Engineer: The target is an HTH domain-containing protein from Fulvitalea axinellae.

Target sequence: MNIVKYIERLEYMDSLIRRAATGTPESFAQKVGLSRSALMEYLKALKALGAPIEYDNYIKTYRYVKAGKMKLEFEFSEKDATVNEKKINEKMAVQ

Starting nanobody, numbered sequentially along the chain: EVQLVESGGGLVQAGGSLRLSCVASGITIEDEELAWYRQPPGNERDWVATIFKSFTSYADSVKGRFTVSRDNAKNTLYLQMNSLEPEDTATYYCWDDQKKIWGQGTLVTVSS

In silico complex, binder last:
Amino acid sequence: MNIVKYIERLEYMDSLIRRAATGTPESFAQKVGLSRSALMEYLKALKALGAPIEYDNYIKTYRYVKAGKMKLEFEFSEKDATVNEKKINEKMAVQ
Amino acid sequence: EVQLVESGGGLVQAGGSLRLSCVASGITIEDEELAWYRQPPGNERDWVATIFKSFTSYADSVKGRFTVSRDNAKNTLYLQMNSLEPEDTATYYCWDDQKKIWGQGTLVTVSS
């Protein structure tokens, strides 16, 4: 529950930055439900993870300076999760 | 086509309450980034509230008085406005930030 809200906040932050729709630091903090200091900590962490975030003082917004987005998703095979027992047994028999 | 249609605006005395509705068609709102904005007479549109999945946020000027919500079964976004003040007088708009679509707006007038 709490982790879901943190993830959803990050997804919203990514969307705002990608669209250059954050506004000033104060406006951005309000939109994402953080204090200004907490916002700065989030931005620092995102930058450390490689997000190329800058504040554009000309248009008064944070934005990515390279095209891209944060991608947070699970990826699963279309195949059944059942492991190929033949391959596993062959490895064990070779031991 | 995608449409957002607001309703529920009207004239209300200071201290009163209203609930605005935004009915969506042509999209399913469940996972959309939705917001309420308002435009006071002669001014620019100001952000009021956002809802995205279970995340909600509010402008400081409305915190504690306004609540954004949605009913996924009715495909409808709501704004419950309590303790209304004359400065809340504005045309209120529903906004889908992913689709870049505004509703037509509903006028709220708060008299002293």
């Amino acid at each position: 529950m709490n982790i879901v809200k943190y993830i959803e906040r990050l997804e919203y932050m990514d969307s705002l930055i990608r669209r250059a729709a954050t506004g000033t630091p104060e406006s951005f903090a309000q939109k994402v439900g953080l204090s200004r200091s907490a916002l700065m900590e989030y931005l620092k962490a995102l930058k450390a993870l490689g997000a190329p975030i800058e504040y554009d003082n000309y248009i008064k917004t944070y934005r990515y300076v390279k095209a891209g987005k944060m991608k947070l998703e699970f990826e699963f095979s279309e195949k059944d999760a059942t492991v190929n027992e033949k391959k596993i047994n062959e490895k064990m028999a070779v031991q | 086509e995608v449409q957002l249609v607001e309703s529920g605006g009207g004239l209300v005395q200071a201290g009163g309450s209203l609930r605005l509705s935004c009915v969506a068609s042509g999209i399913t709102i469940e996972d959309e980034e939705l917001a309420w904005y308002r435009q006071p007479p002669g001014n620019e549109r100001d952000w009021v509230a956002t809802i995205f999945k279970s995340f909600t946020s509010y402008a400081d000027s409305v915190k504690g008085r306004f609540t954004v919500s949605r009913d996924n079964a009715k495909n409808t976004l709501y704004l419950q406005m309590n303790s209304l003040e004359p400065e809340d007088t504005a045309t209120y708009y529903c906004w889908d930030d992913q689709k870049k679509i505004w509703g037509q707006g509903t006028l709220v007038t708060v008299s002293s």

Analyst: Every structure and binding effect discussed here is computed, not measured.

Engineer: The binder's Phe55 lies against the target's Arg9, Tyr12 and Val32, with a backbone hydrogen bond to Glu8. What does tyrosine do in its place?

Analyst: The mutant ranks worse than the starting design, which stays as our template. No reliable pose emerges, so I can only suggest that this snug site lacks room for a hydroxyl.

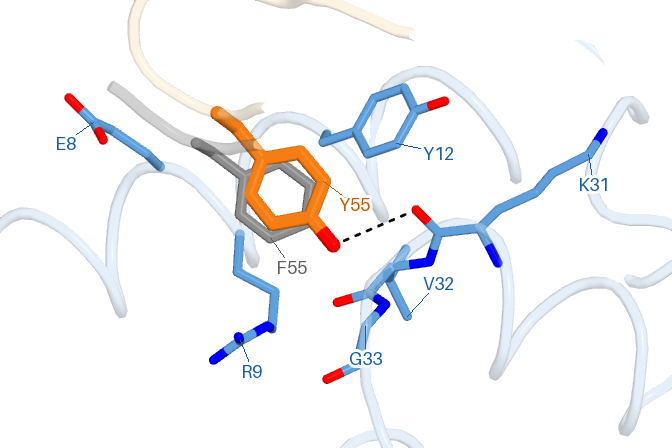
Tyrosine (orange) in place of Phe55 (gray), with target residues including Arg9, Tyr12 and Val32 in blue. Here and below, any dashes link polar atoms that lie close in one sampled model; some don't hold up in repeat predictions, and the text doesn't count them.

Engineer: What about phenylalanine in place of the binder's Ala59, which has no steady contact?

Analyst: That is more likely to bind, by the model, and becomes the template. The ring reaches the target's Gln30, probably covering surface that alanine cannot.

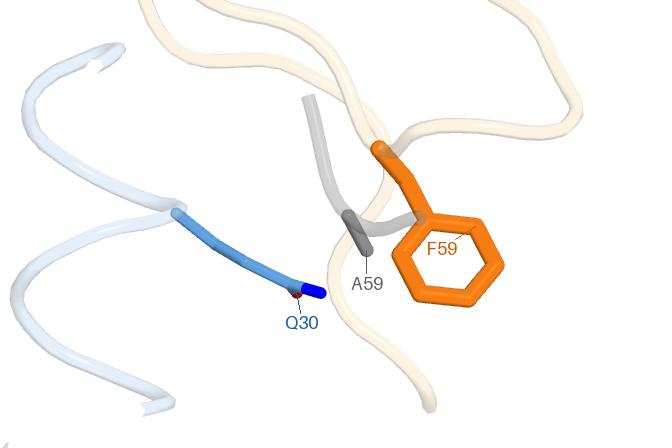
Phenylalanine in place of Ala59, beside target Gln30.

Engineer: The binder's Glu33 touches the target's Tyr12, hydrogen-bonds to Ser15 and forms a salt bridge with Arg19. Suppose leucine takes its place?

Analyst: It ranks worse, so glutamate stays. Leucine keeps only the Tyr12 contact. Nearby, binder Thr50 gains a hydrogen bond to that tyrosine while binder Phe52 loses touch with it. The lost polar contacts seem to go uncompensated.

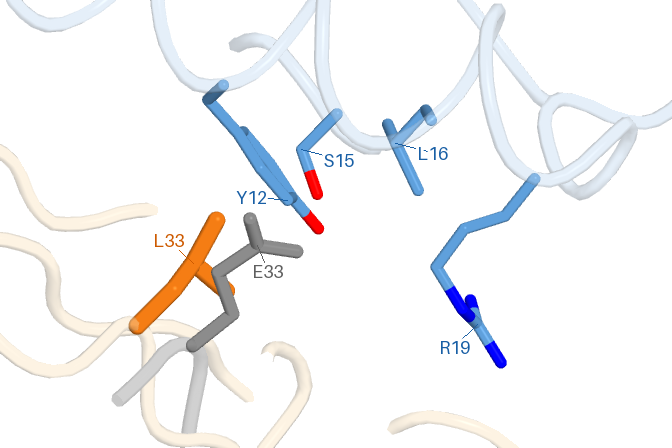
Leucine in place of Glu33, near target Tyr12, Ser15 and Arg19.

Engineer: And asparagine in place of that same Glu33?

Analyst: By the model, it is less likely to bind than the template. It retains the contacts with target Tyr12 and Ser15, but the salt bridge goes, as does binder Asp97's backbone hydrogen bond to target Arg19. A shorter, neutral side chain may offer too little in exchange.

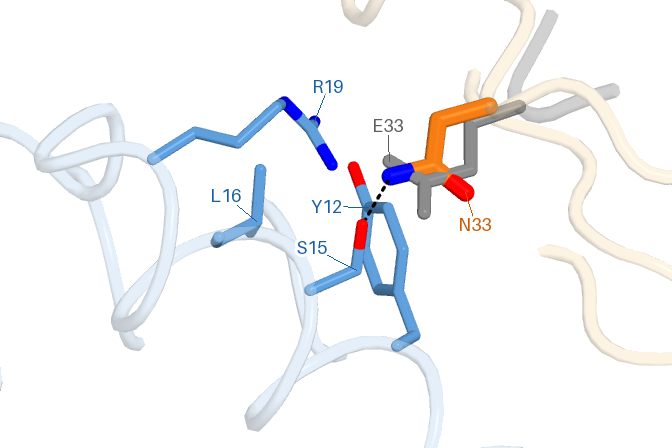
Asparagine in place of Glu33, near target Tyr12, Ser15 and Arg19.

Engineer: Take histidine in place of Lys53 together with aspartate in place of Phe55. The lysine pairs with target Glu11, the ring meets target Arg9, Tyr12 and Val32, and both touch Glu8.

Analyst: The pair ranks far worse and is dropped. The model finds no convincing pose. Losing a ring and adding negative charge near target Glu8 could both hurt, but their effects cannot be separated.

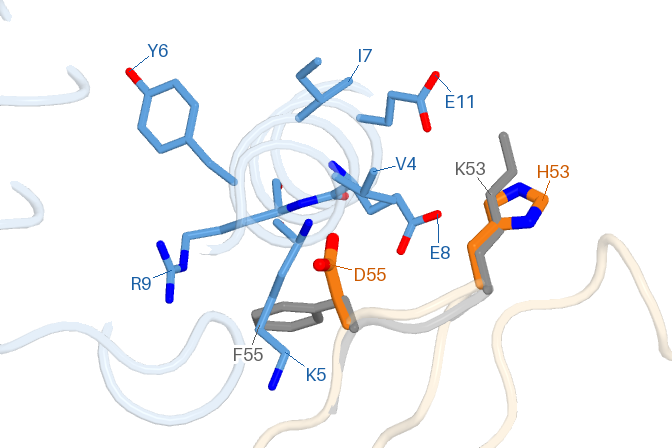
Histidine and aspartate in place of Lys53 and Phe55, laid onto the template's pose near target Glu8, Arg9 and Glu11.

Engineer: The binder's Phe52 rests on target Glu8, Glu11 and Tyr12. How does leucine fare in its place?

Analyst: Binding is far less likely, by the model. With no dependable pose, I can only infer that this stretch of target helix favors a broad, flat ring.

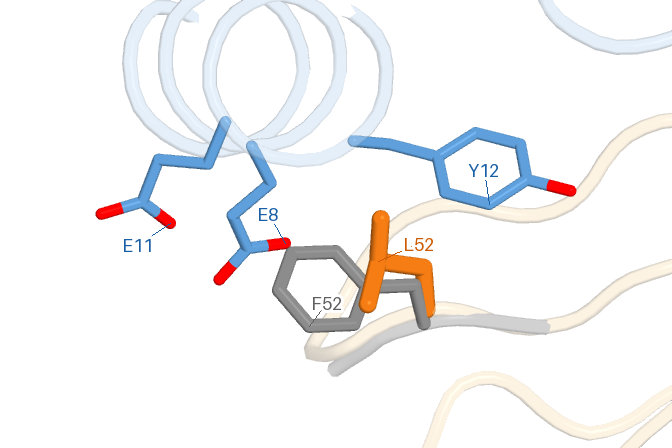
Leucine in place of Phe52, laid onto the template's pose beside target Glu8, Glu11 and Tyr12.

Engineer: Binder Ser54 hydrogen-bonds to target Glu8 through both backbone and side chain. What happens with phenylalanine in its place?

Analyst: The mutant ranks far worse and cannot be placed with confidence. The substitution removes a hydroxyl suited to the carboxylate, and its bulk may crowd the loop.

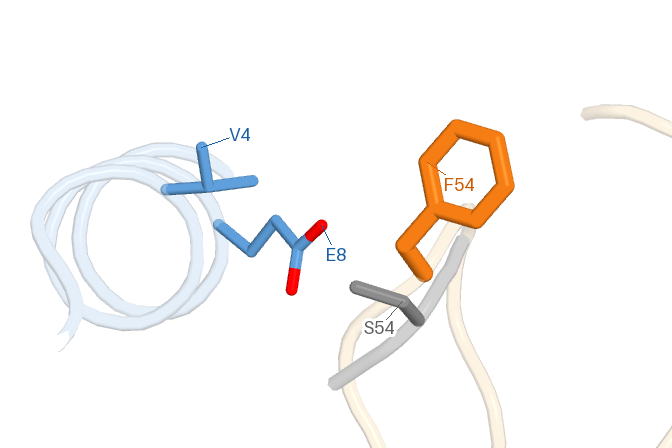
Phenylalanine in place of Ser54, near target Val4 and Glu8.

Engineer: Back at the ring lying on target Glu8, Glu11 and Tyr12, what about isoleucine in place of Phe52?

Analyst: It ranks far worse, leaving the template unchanged. The pose is uncertain, but hydrophobicity alone appears insufficient here.

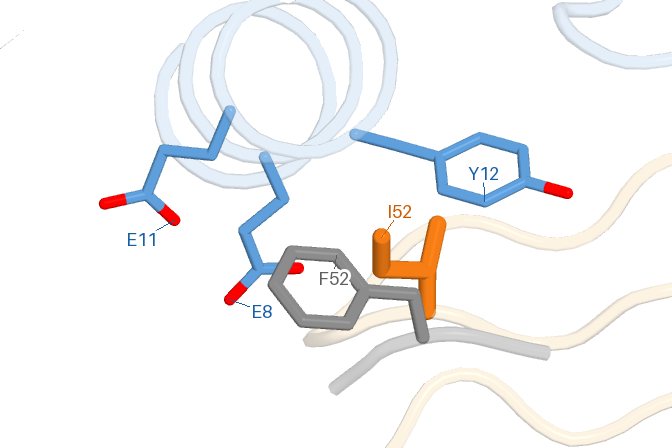
Isoleucine in place of Phe52, laid onto the template's pose beside target Glu8, Glu11 and Tyr12.

Engineer: And leucine in place of the binder's Phe59, which leans on target Gln30?

Analyst: The ranking is about the same, and phenylalanine stays. Leucine only grazes Gln30, so that contact may not fully explain the earlier gain over alanine.

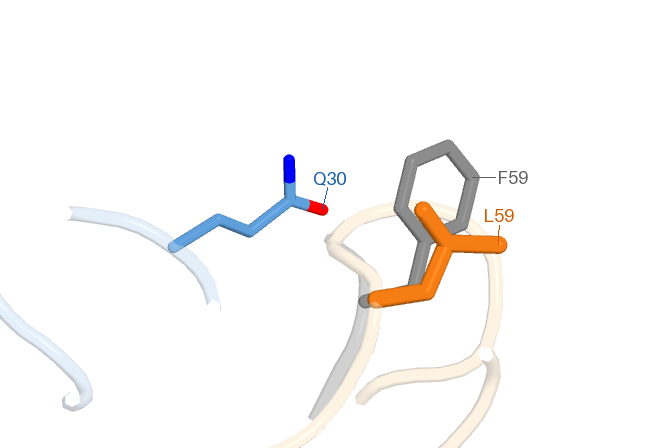
Leucine in place of Phe59, beside target Gln30.

Engineer: What does methionine do in place of Glu33, given the glutamate's contacts with target Tyr12, Ser15 and Arg19?

Analyst: This mutant ranks better and becomes the template. Methionine lies against Tyr12 and Ser15. Binder Thr50 gains a hydrogen bond to target Tyr12, and binder Asp60 a backbone one to target Gln30. Binder Phe52 leaves Tyr12, and binder Lys100 no longer sits close to Arg19's like charge. A long, flexible side chain may fit well enough to offset the lost salt bridge, where leucine and asparagine do not.

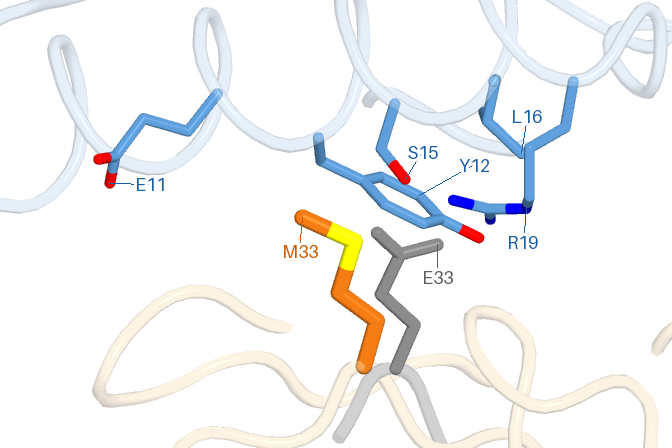
Methionine in place of Glu33, near target Glu11, Tyr12, Ser15 and Arg19.

Engineer: Binder Phe55 still sits against target Arg9, Tyr12 and Val32. Suppose tryptophan takes its place?

Analyst: By the model, that is far less likely to bind. There is no trustworthy pose, but the result, like tyrosine's, suggests a site too tight for anything larger than phenylalanine.

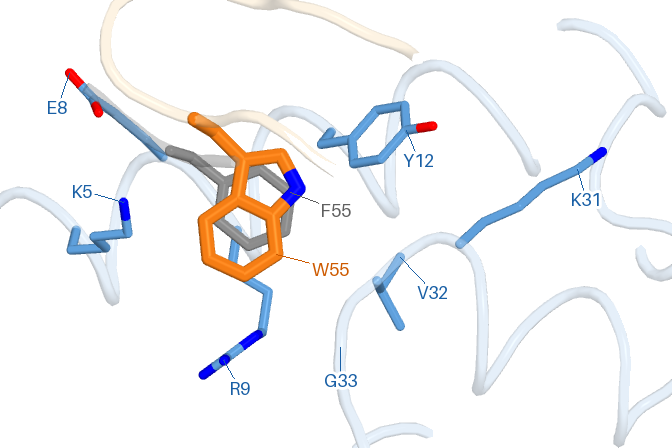
Tryptophan in place of Phe55, near target Glu8, Arg9, Tyr12 and Val32.

Engineer: Binder Asp97 meets target Arg19 through packing, a salt bridge and a backbone hydrogen bond. What about glutamate in its place?

Analyst: It ranks about level, so aspartate remains. Glutamate keeps those interactions and also reaches target Leu16. Either length seems able to present the charge.

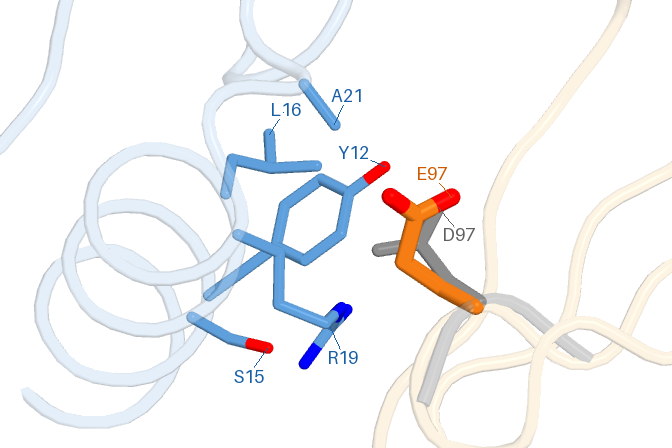
Glutamate in place of Asp97, near target Leu16 and Arg19.

Engineer: In this template, Phe52 touches target Glu8 and Glu11. How does leucine in its place fare now?

Analyst: It ranks worse and is not kept. Leucine contacts Glu8 but loses Glu11, consistent with a ring being needed to span both.

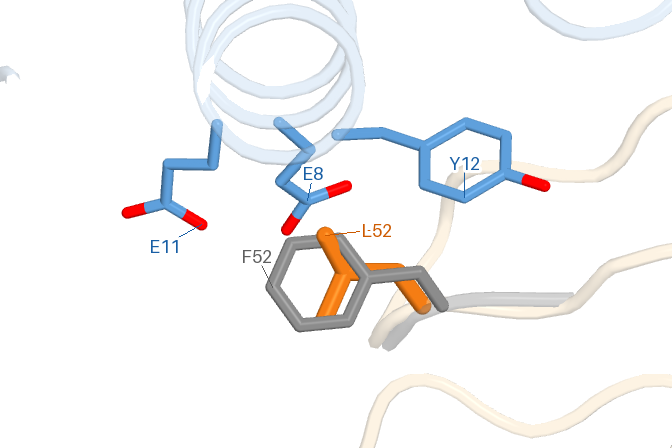
Leucine in place of Phe52, beside target Glu8, Glu11 and Tyr12.

Engineer: Consider tyrosine in place of that Phe52, along with glycine in place of Lys100, which just brushes target Arg19.

Analyst: Together they make binding more likely, by the model, and both enter the template. Tyrosine keeps the contacts with target Glu8 and Glu11 and adds a hydrogen bond to Glu11, while glycine makes no lasting contact. The new bond could help, as could removing a positive charge near Arg19, but neither substitution can be credited alone.

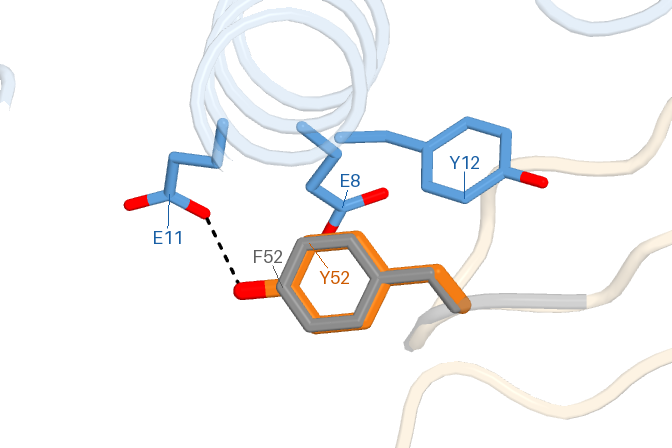
Tyrosine in place of Phe52, beside target Glu8, Glu11 and Tyr12.

Engineer: With binder Tyr52 lying on both target glutamates and bonding to Glu11, what does asparagine do in its place?

Analyst: The mutant ranks far worse, so tyrosine stays. Asparagine touches and hydrogen-bonds to Glu8 but misses Glu11. Binder Met33 also loses target Glu11 and Ser15, and binder Ser54 loses its backbone bond to Glu8. The ring may help seat its neighbors.

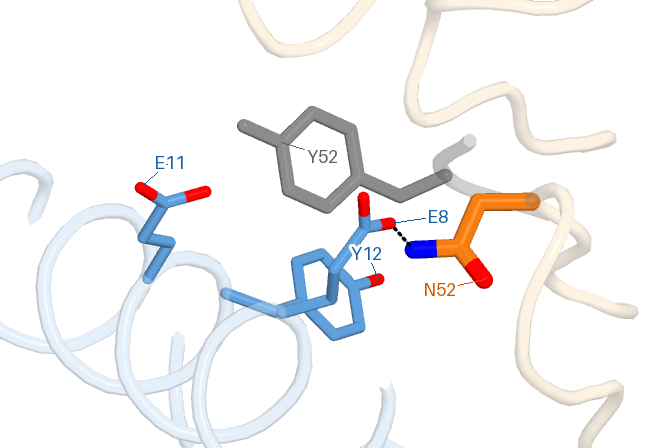
Asparagine in place of Tyr52, beside target Glu8, Glu11 and Tyr12.

Engineer: Binder Ser57 hydrogen-bonds to the backbone of target Lys31. What about glycine in its place?

Analyst: The model makes it far less likely to bind. Glycine has no hydroxyl for that bond and scarcely reaches Lys31. It may also loosen the loop.

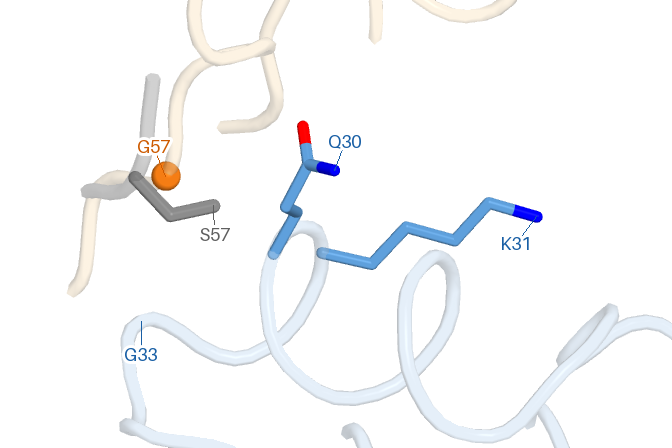
Glycine in place of Ser57, near target Gln30, Lys31 and Gly33.

Engineer: Which design comes out best overall?

Analyst: The one with methionine in place of Glu33, tyrosine in place of Phe52, phenylalanine in place of Ala59 and glycine in place of Lys100. It ranks far better than the start, with moderate confidence in its predicted interface.

Its sequence: EVQLVESGGGLVQAGGSLRLSCVASGITIEDEMLAWYRQPPGNERDWVATIYKSFTSYFDSVKGRFTVSRDNAKNTLYLQMNSLEPEDTATYYCWDDQKGIWGQGTLVTVSS

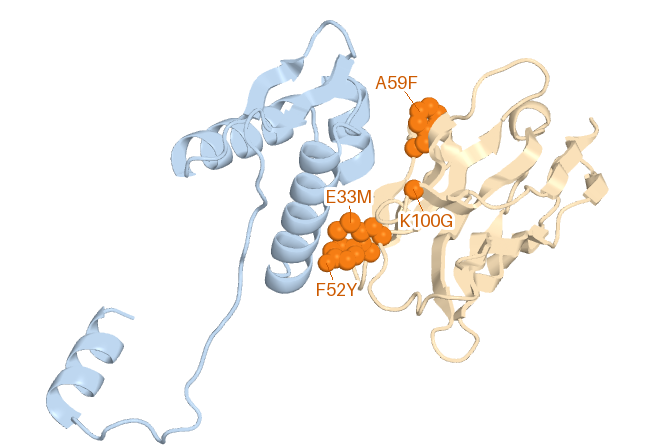
The whole final complex, with the target pale blue, the binder pale orange and the side chains that differ from the start as orange spheres.

Engineer: So what does this target want from a binder?

Analyst: The predictions favor an interface built around CDR2. Binder position 52 suits an aromatic ring across target Glu8 and Glu11, and position 55 suits phenylalanine against target Arg9, Tyr12 and Val32. Serines at 54 and 57 supply hydrogen bonds to target Glu8 and the Lys31 backbone.

Around that core, they favor methionine at binder position 33 against target Tyr12 and Ser15, and phenylalanine or leucine at 59 near target Gln30. Either acidic residue serves at 97, opposite target Arg19.

They argue against leucine, isoleucine or asparagine at 52, larger aromatics at 55, a bulky ring at 54, glycine at 57, and leucine or asparagine at 33.